The target is a bacterial ferric uptake regulation protein, a DNA-binding regulator of iron metabolism. Its binding site combines a helical surface, a neighbouring loop and a short stretch of strand.

Target sequence: MMDKQHIYKKFEDALKAEKIKLTPQRQAIFTNIMDSDEHRECDDIYNSLVQDDITVSKATIYRTLDILVKYDLIRKLVIGDGKAKYEPKIGKPHHDHMICIETGKIIEFDNDEIERLQEEEAKKRGYKIIKHVHQLFVKPIKDAKDI

Starting design, a 68-residue minibinder: SLKEMIENGTKTKEQWRAILQRMIEKYPFDEQELRMLRNYIENGDKDDARNLFLDFVYYFDYLQRLQQ

Predicted complex (target, then binder):
Amino acid sequence: MMDKQHIYKKFEDALKAEKIKLTPQRQAIFTNIMDSDEHRECDDIYNSLVQDDITVSKATIYRTLDILVKYDLIRKLVIGDGKAKYEPKIGKPHHDHMICIETGKIIEFDNDEIERLQEEEAKKRGYKIIKHVHQLFVKPIKDAKDI
Amino acid sequence: SLKEMIENGTKTKEQWRAILQRMIEKYPFDEQELRMLRNYIENGDKDDARNLFLDFVYYFDYLQRLQQ
Repeated sequence: MMDKQHIYKKFEDALKAEKIKLTPQRQAIFTNIMDSDEHRECDDIYNSLVQDDITVSKATIYRTLDILVKYDLIRKLVIGDGKAKYEPKIGKPHHDHMICIETGKIIEFDNDEIERLQEEEAKKRGYKIIKHVHQLFVKPIKDAKDI
Repeated sequence: SLKEMIENGTKTKEQWRAILQRMIEKYPFDEQELRMLRNYIENGDKDDARNLFLDFVYYFDYLQRLQQ
């Protein structure tokens, strides 16, 4: 069962395992990231908290996000400039990403046929897929010669 | 390493100030960040200072990796 109270308990346990005190600041970070399904950078989260009159250093935001990724509570996506974007896992089934190299736009997709083909390839080699991460770096098709 | 220095042992305020000076020599802190760290040295408990110092080490190490 993956409701917010169970995810919050996992967050508490993750901080305890890292020997980090659960502070109002880290709780505000957790709430902020879990209440939005957008792909956001650390700076976006910082600005969102400032709008709520909550001031937390970017260092504390980054470290808290890093812990959330480590304990599989949020997803991390690295974009073309090397900066990371983060999204919650709760309420979002597995999906893959396209990242436009010209604009940085992130497009979610889930294609059952691609999933089936990946499973077939693993099965041919005697393996079961436990997890995959699939990122496509793309650019817009501008005319017929690009096809 | 700086992470080991921060994590290991109980530190006096003077020891924290020395660690901060080494971090200033290595990392590009802004003035607000320095005020926060100095305030935690003087007015926070020992666990608060340790955790905040680690936050900055992880963050600045990440930023430096982006540039390399």

All structures and binding effects described here come from computation rather than experiment.

The binder meets the target mainly through its fourth helix. There Asp55 forms a salt bridge with target Arg26, hydrogen-bonds to Thr60 and lies against Ala59, Thr60 and Arg63. Binder Phe56, Tyr58, Tyr59 and Tyr62 cover the target's helical surface between Lys58 and Arg63, while binder Asp45, Asp48, Arg50 and Asn51 engage the target loop from Lys19 to Lys21. Each step modifies the current lead, the best design so far, and is compared with it.

The first step makes D55E, F56Y and Y62I, and the variant ranks far worse, with no reliable binding pose. Glutamate lengthens the side chain that reached target Arg26 and Thr60, tyrosine adds a hydroxyl to the ring on target Ala59, and isoleucine removes the ring that met target Tyr62. Any of these could spoil a close fit.

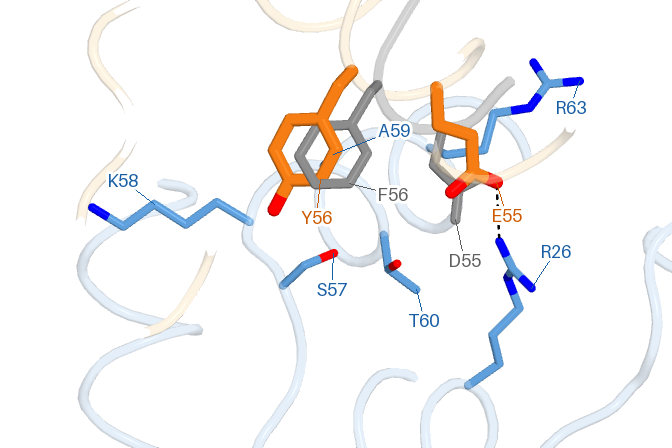
D55E and F56Y near target Arg26, Ala59, Thr60 and Arg63, with old side chains gray, new ones orange and target residues blue. Only one of the repeated predictions is pictured each time, with dashes for its possible hydrogen bonds; some don't hold up in repeat predictions, and the text doesn't count them.

Next come R35A, A49V, N51T and L66I, which together are predicted to bind better. Binder positions 35 and 49 make no steady target contact before or after. Thr51 keeps the contact with target Ile20, for which its methyl group may suit it, and Ile66 still rests on target Gly82. Binder Arg50 loses its hydrogen bond to the target's Lys19 backbone, so the contacts do not explain the gain. All four substitutions enter the current lead.

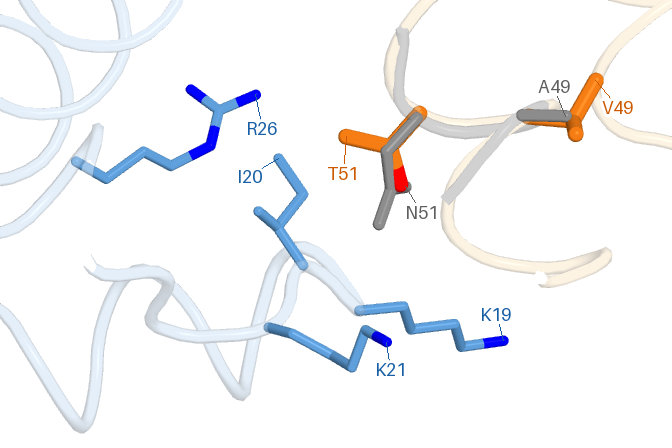
N51T and A49V with target Lys19, Ile20, Lys21 and Arg26.

With W16F, L34I, Y58E and I66L, the design comes out far behind in the prediction. Binder positions 16 and 34 lie outside the interface. Leu66 reaches target Lys83 as well as Gly82, while binder Met36 loses target Ser57. Glu58 still lies against target Arg63, but without the broad ring that can support an arginine side chain, a plausible source of the loss.

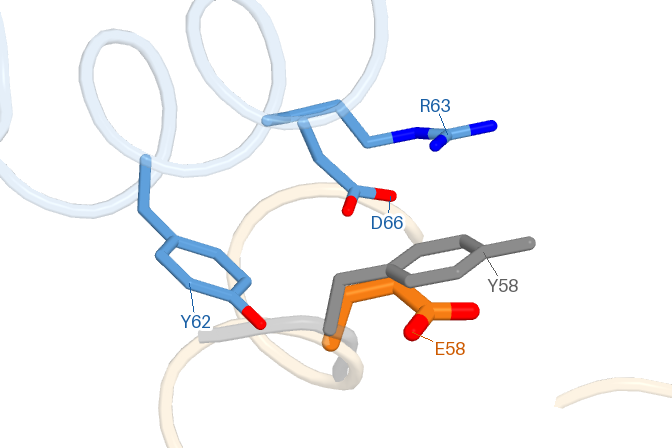
Y58E with target Tyr62, Arg63 and Asp66.

The pair L52Q and I66M ranks worse. Binder Leu52 only grazes target Thr60, and glutamine grazes Ser57 too, while Met66 shifts from target Gly82 to Lys83. Binder Phe56 gains a contact with target Ser57, but the cost of a polar group at 52 or a more flexible chain at 66 may outweigh it.

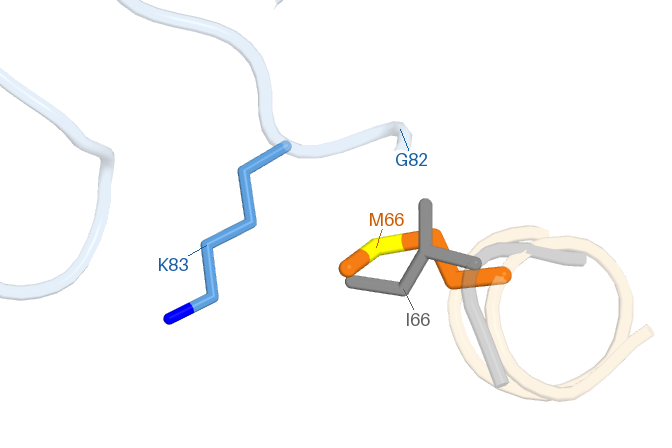
I66M with target Gly82 and Lys83.

Combining L52I with Y59N makes the design much less likely to bind, by the model, and no dependable pose remains. The change at 52 is conservative and at the margin of the interface. Binder Tyr59, however, spans target Lys58, Ala59 and Tyr62, a surface that a small, polar asparagine probably cannot cover.

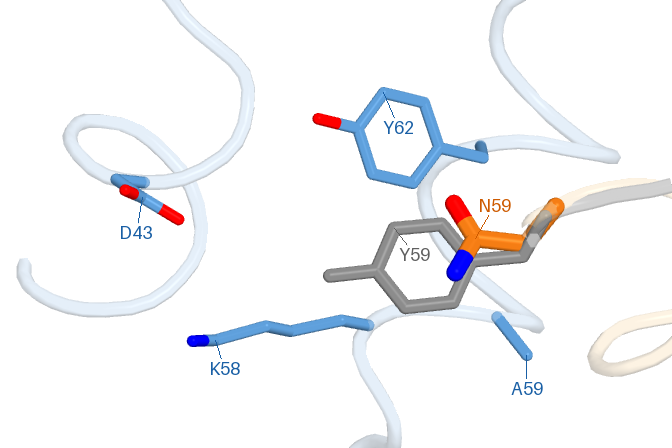
Y59N with target Asp43, Lys58, Ala59 and Tyr62.

The following step introduces T51V, D55Y, F56Q and R65K. It scores far below the current lead, and the model cannot place the binder with confidence. A bulky, neutral tyrosine at 55 cannot form the salt bridge with target Arg26, and glutamine puts a polar group where Phe56 met target Ala59. The changes beside target Ile20 and Tyr62, at 51 and 65, are chemically milder.

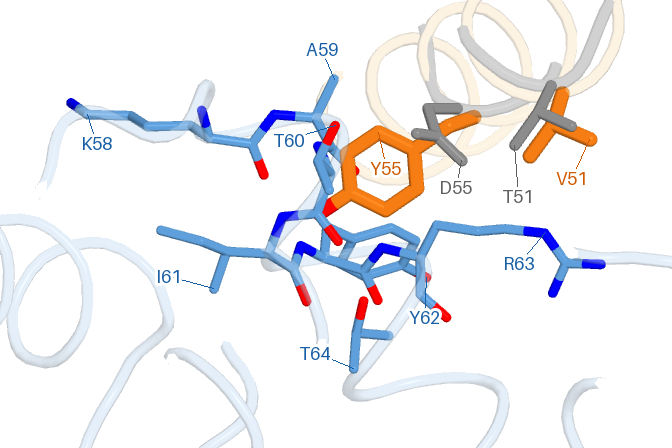
D55Y and T51V, laid onto the earlier design's pose, with the target stretch from Lys58 to Thr64.

A variant carrying L52N, F56H and Y59L is predicted to bind far worse and has no settled pose. Position 52, near target Thr60, becomes polar, and both binder rings that meet target Ala59 are replaced. Leucine preserves hydrophobicity at 59, so the result hints that ring size and shape matter, although its companions could be responsible.

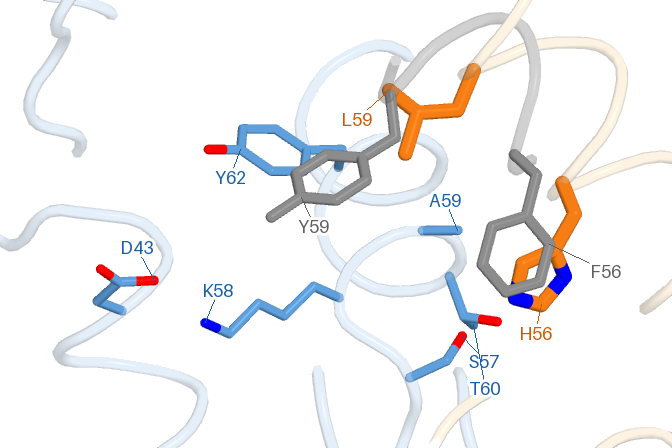
Y59L and F56H with target Ser57, Lys58, Ala59, Thr60 and Tyr62.

With W16L, D45E and F60K, the design comes out ahead in the prediction. Binder positions 16 and 60 have no steady target contact in either form, and Glu45 gives up the salt bridge that Asp45 made with target Lys21. Elsewhere, binder Arg50 regains its hydrogen bond to the Lys19 backbone and Ile66 extends to target Lys83. The benefit may be indirect, through a small adjustment in how the binder sits. All three substitutions are carried forward.

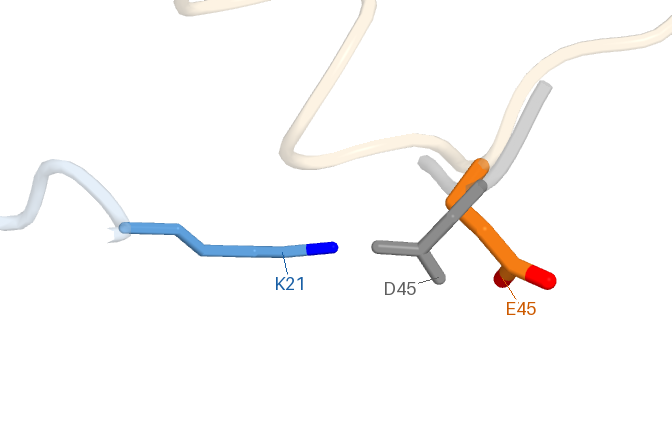
D45E with target Lys21.

The substitutions M36T and Y58E rank far worse. In the binder's third helix, the shorter Thr36 loses methionine's contact with target Ser57. Tyr58 by now packs against both target Tyr62 and Arg63, whereas glutamate only brushes them. Both changes remove packing, and a charge complementary to arginine apparently does not make up for it.

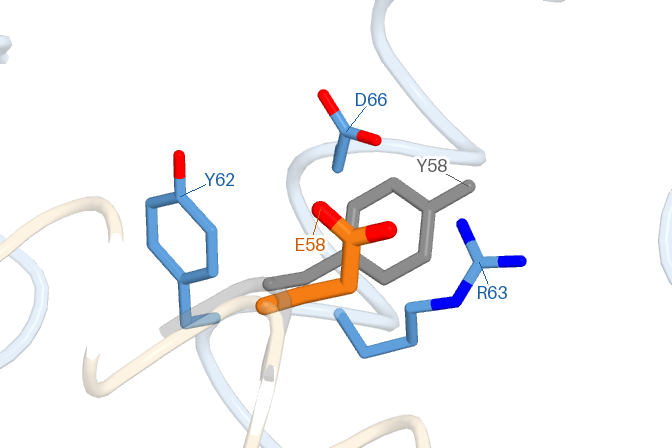
Y58E with target Tyr62, Arg63 and Asp66.

Applied together, R50A and L52M score below the current lead. Alanine loses the hydrogen bond from binder Arg50 to the target's Lys19 backbone, while Met52, like leucine, makes only slight contact with target Thr60. The missing bond is the visible difference, although an earlier design improved despite losing it.

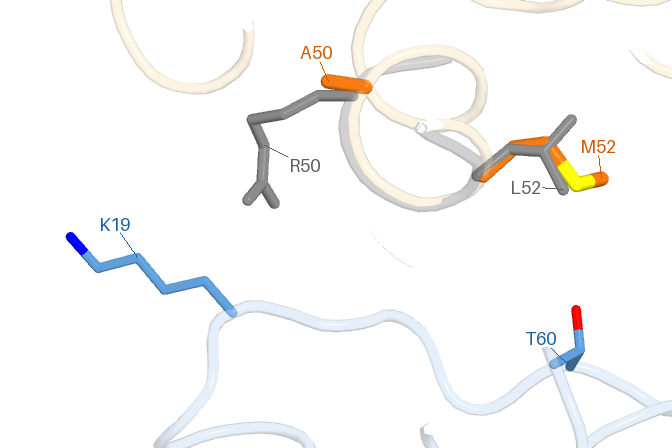
R50A and L52M with target Lys19 and Thr60.

The next set is D48P, R50M, Y58G and I66V. The model finds it much less likely to bind and gives no trustworthy pose. Proline removes the charge that paired with target Lys21, methionine cannot reproduce arginine's bond to target Lys19, and valine offers less surface to target Gly82 and Lys83. Glycine strips away the ring at 58 and, like proline, may destabilize the binding helix.

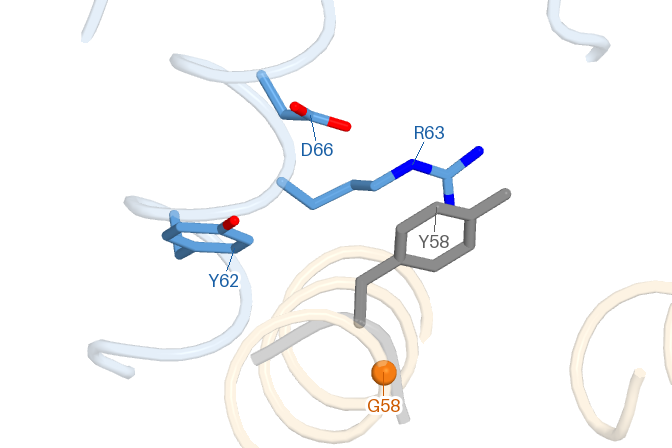
Y58G, laid onto the earlier design's pose, with target Tyr62, Arg63 and Asp66.

Changing the fourth helix by R50L, L54E, D55T and Y58H leaves the design far behind in the prediction, its pose uncertain. Binder Leu54 has no steady target contact, but the other positions do. Leucine lacks arginine's hydrogen-bonding side chain, threonine has no charge to offer target Arg26, and histidine presents a smaller, more polar ring to target Tyr62 and Arg63.

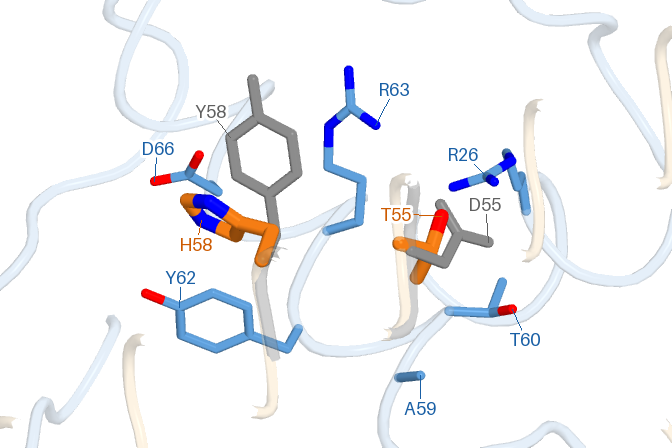
D55T and Y58H, laid onto the earlier design's pose, with target Arg26, Thr60, Tyr62 and Arg63.

A step with L16R, T51N and Y58D is predicted to bind far worse. Binder position 16 stays clear of the target. Asn51 exchanges the contact with target Ile20 for a backbone hydrogen bond with target Arg63, and binder Arg50 loses its bond to Lys19. Asp58 touches target Tyr62 and forms a salt bridge with Arg63. These new polar interactions seem to be worth less than the packing they replace, though Arg16 could also disturb the binder's fold.

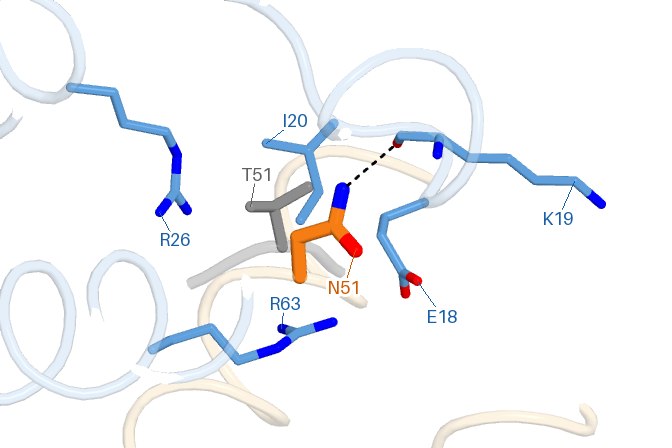
T51N with target Lys19, Ile20, Arg26 and Arg63.

The combination Q15E, I41L, V49R and Y58K ranks far worse, and no convincing pose emerges. Of these binder positions, only 58 makes steady contact with the target. Lysine there replaces the ring with a positive charge beside target Arg63, making lost packing and repulsion reasonable suspects.

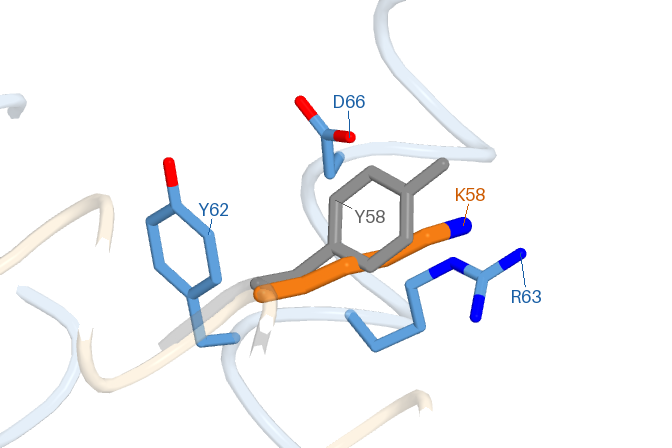
Y58K, laid onto the earlier design's pose, with target Tyr62, Arg63 and Asp66.

With L54Y, Y58E and I66Y, the variant scores far below the current lead and lacks a credible pose. Binder position 54 lies outside the contact surface, and a tyrosine at 66 may be too large to sit against target Gly82 and Lys83. Glutamate again displaces the ring on target Tyr62 and Arg63, and new rings elsewhere do not compensate.

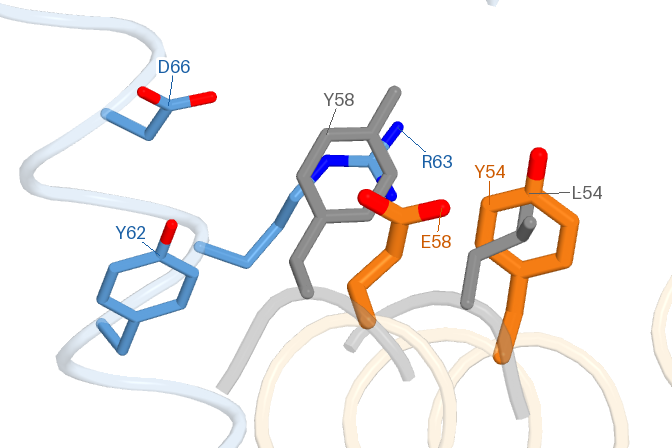
Y58E and L54Y with target Tyr62, Arg63 and Asp66.

Pairing Q15E with I41V makes the design more likely to bind, by the model. These positions, in the binder's second and third helices, make no steady target contact before or after, so the interface offers no direct explanation. The result does suggest that Q15E alone did not cause the earlier loss with Y58K. Both substitutions are kept.

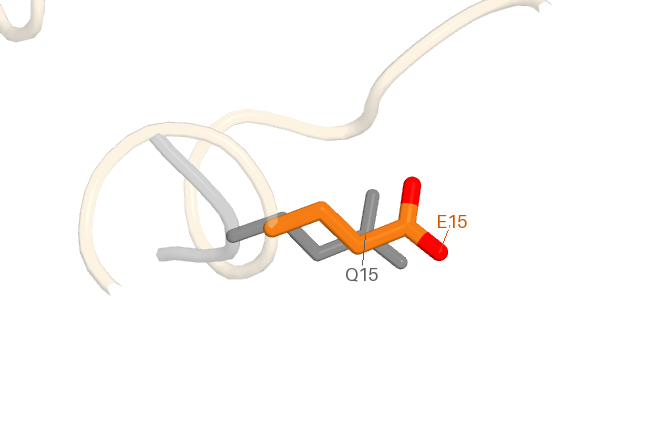
Q15E, with no target residue close enough to be drawn.

This design is the best overall. It carries Q15E, W16L, R35A, I41V, D45E, A49V, N51T, F60K and L66I, ranks far better than the start, and has a confidently predicted interface.

Final design: SLKEMIENGTKTKEELRAILQRMIEKYPFDEQELAMLRNYVENGEKDDVRTLFLDFVYYKDYLQRIQQ

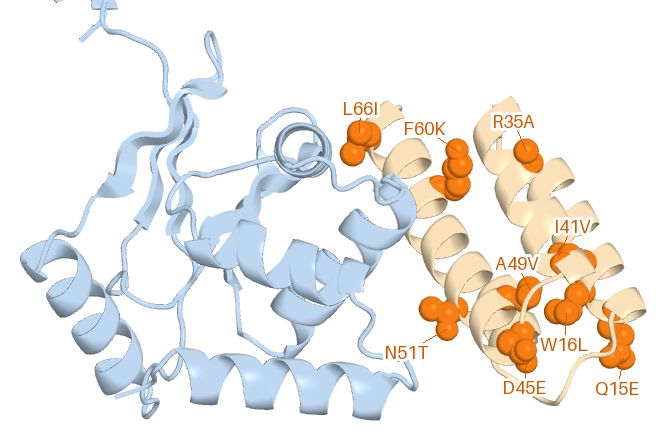
The whole final complex, with the target pale blue, the binder pale orange and side chains that differ from the start as orange spheres.

For this target, the predictions favor a binder helix with a short acidic side chain flanked by aromatic rings. Asp55 pairs with target Arg26 and hydrogen-bonds to Thr60. Phe56 and Tyr59 cover target Ala59, with Tyr59 also reaching Lys58 and Tyr62, and Tyr58 lies against target Tyr62 and Arg63. Binder Tyr62 meets the target's Tyr62 and hydrogen-bonds to the backbone of its Ala84. Every variant that altered one of these five binder positions ranks far worse, although none altered one in isolation.

At the edges, the favored design has an acid at 48 for target Lys21, arginine at 50 for the Lys19 backbone, and threonine at 51 against Ile20. Its nonpolar Met36 and Ile66 rest on target Ser57 and on Gly82 and Lys83, respectively, and Leu52 remains at the margin. The salt bridge from binder position 45 appears dispensable. The predictions argue against resizing or neutralizing Asp55 and against trading the rings for smaller or charged side chains, even to gain a salt bridge. They favor preserving this central patch while refining the positions around and behind it.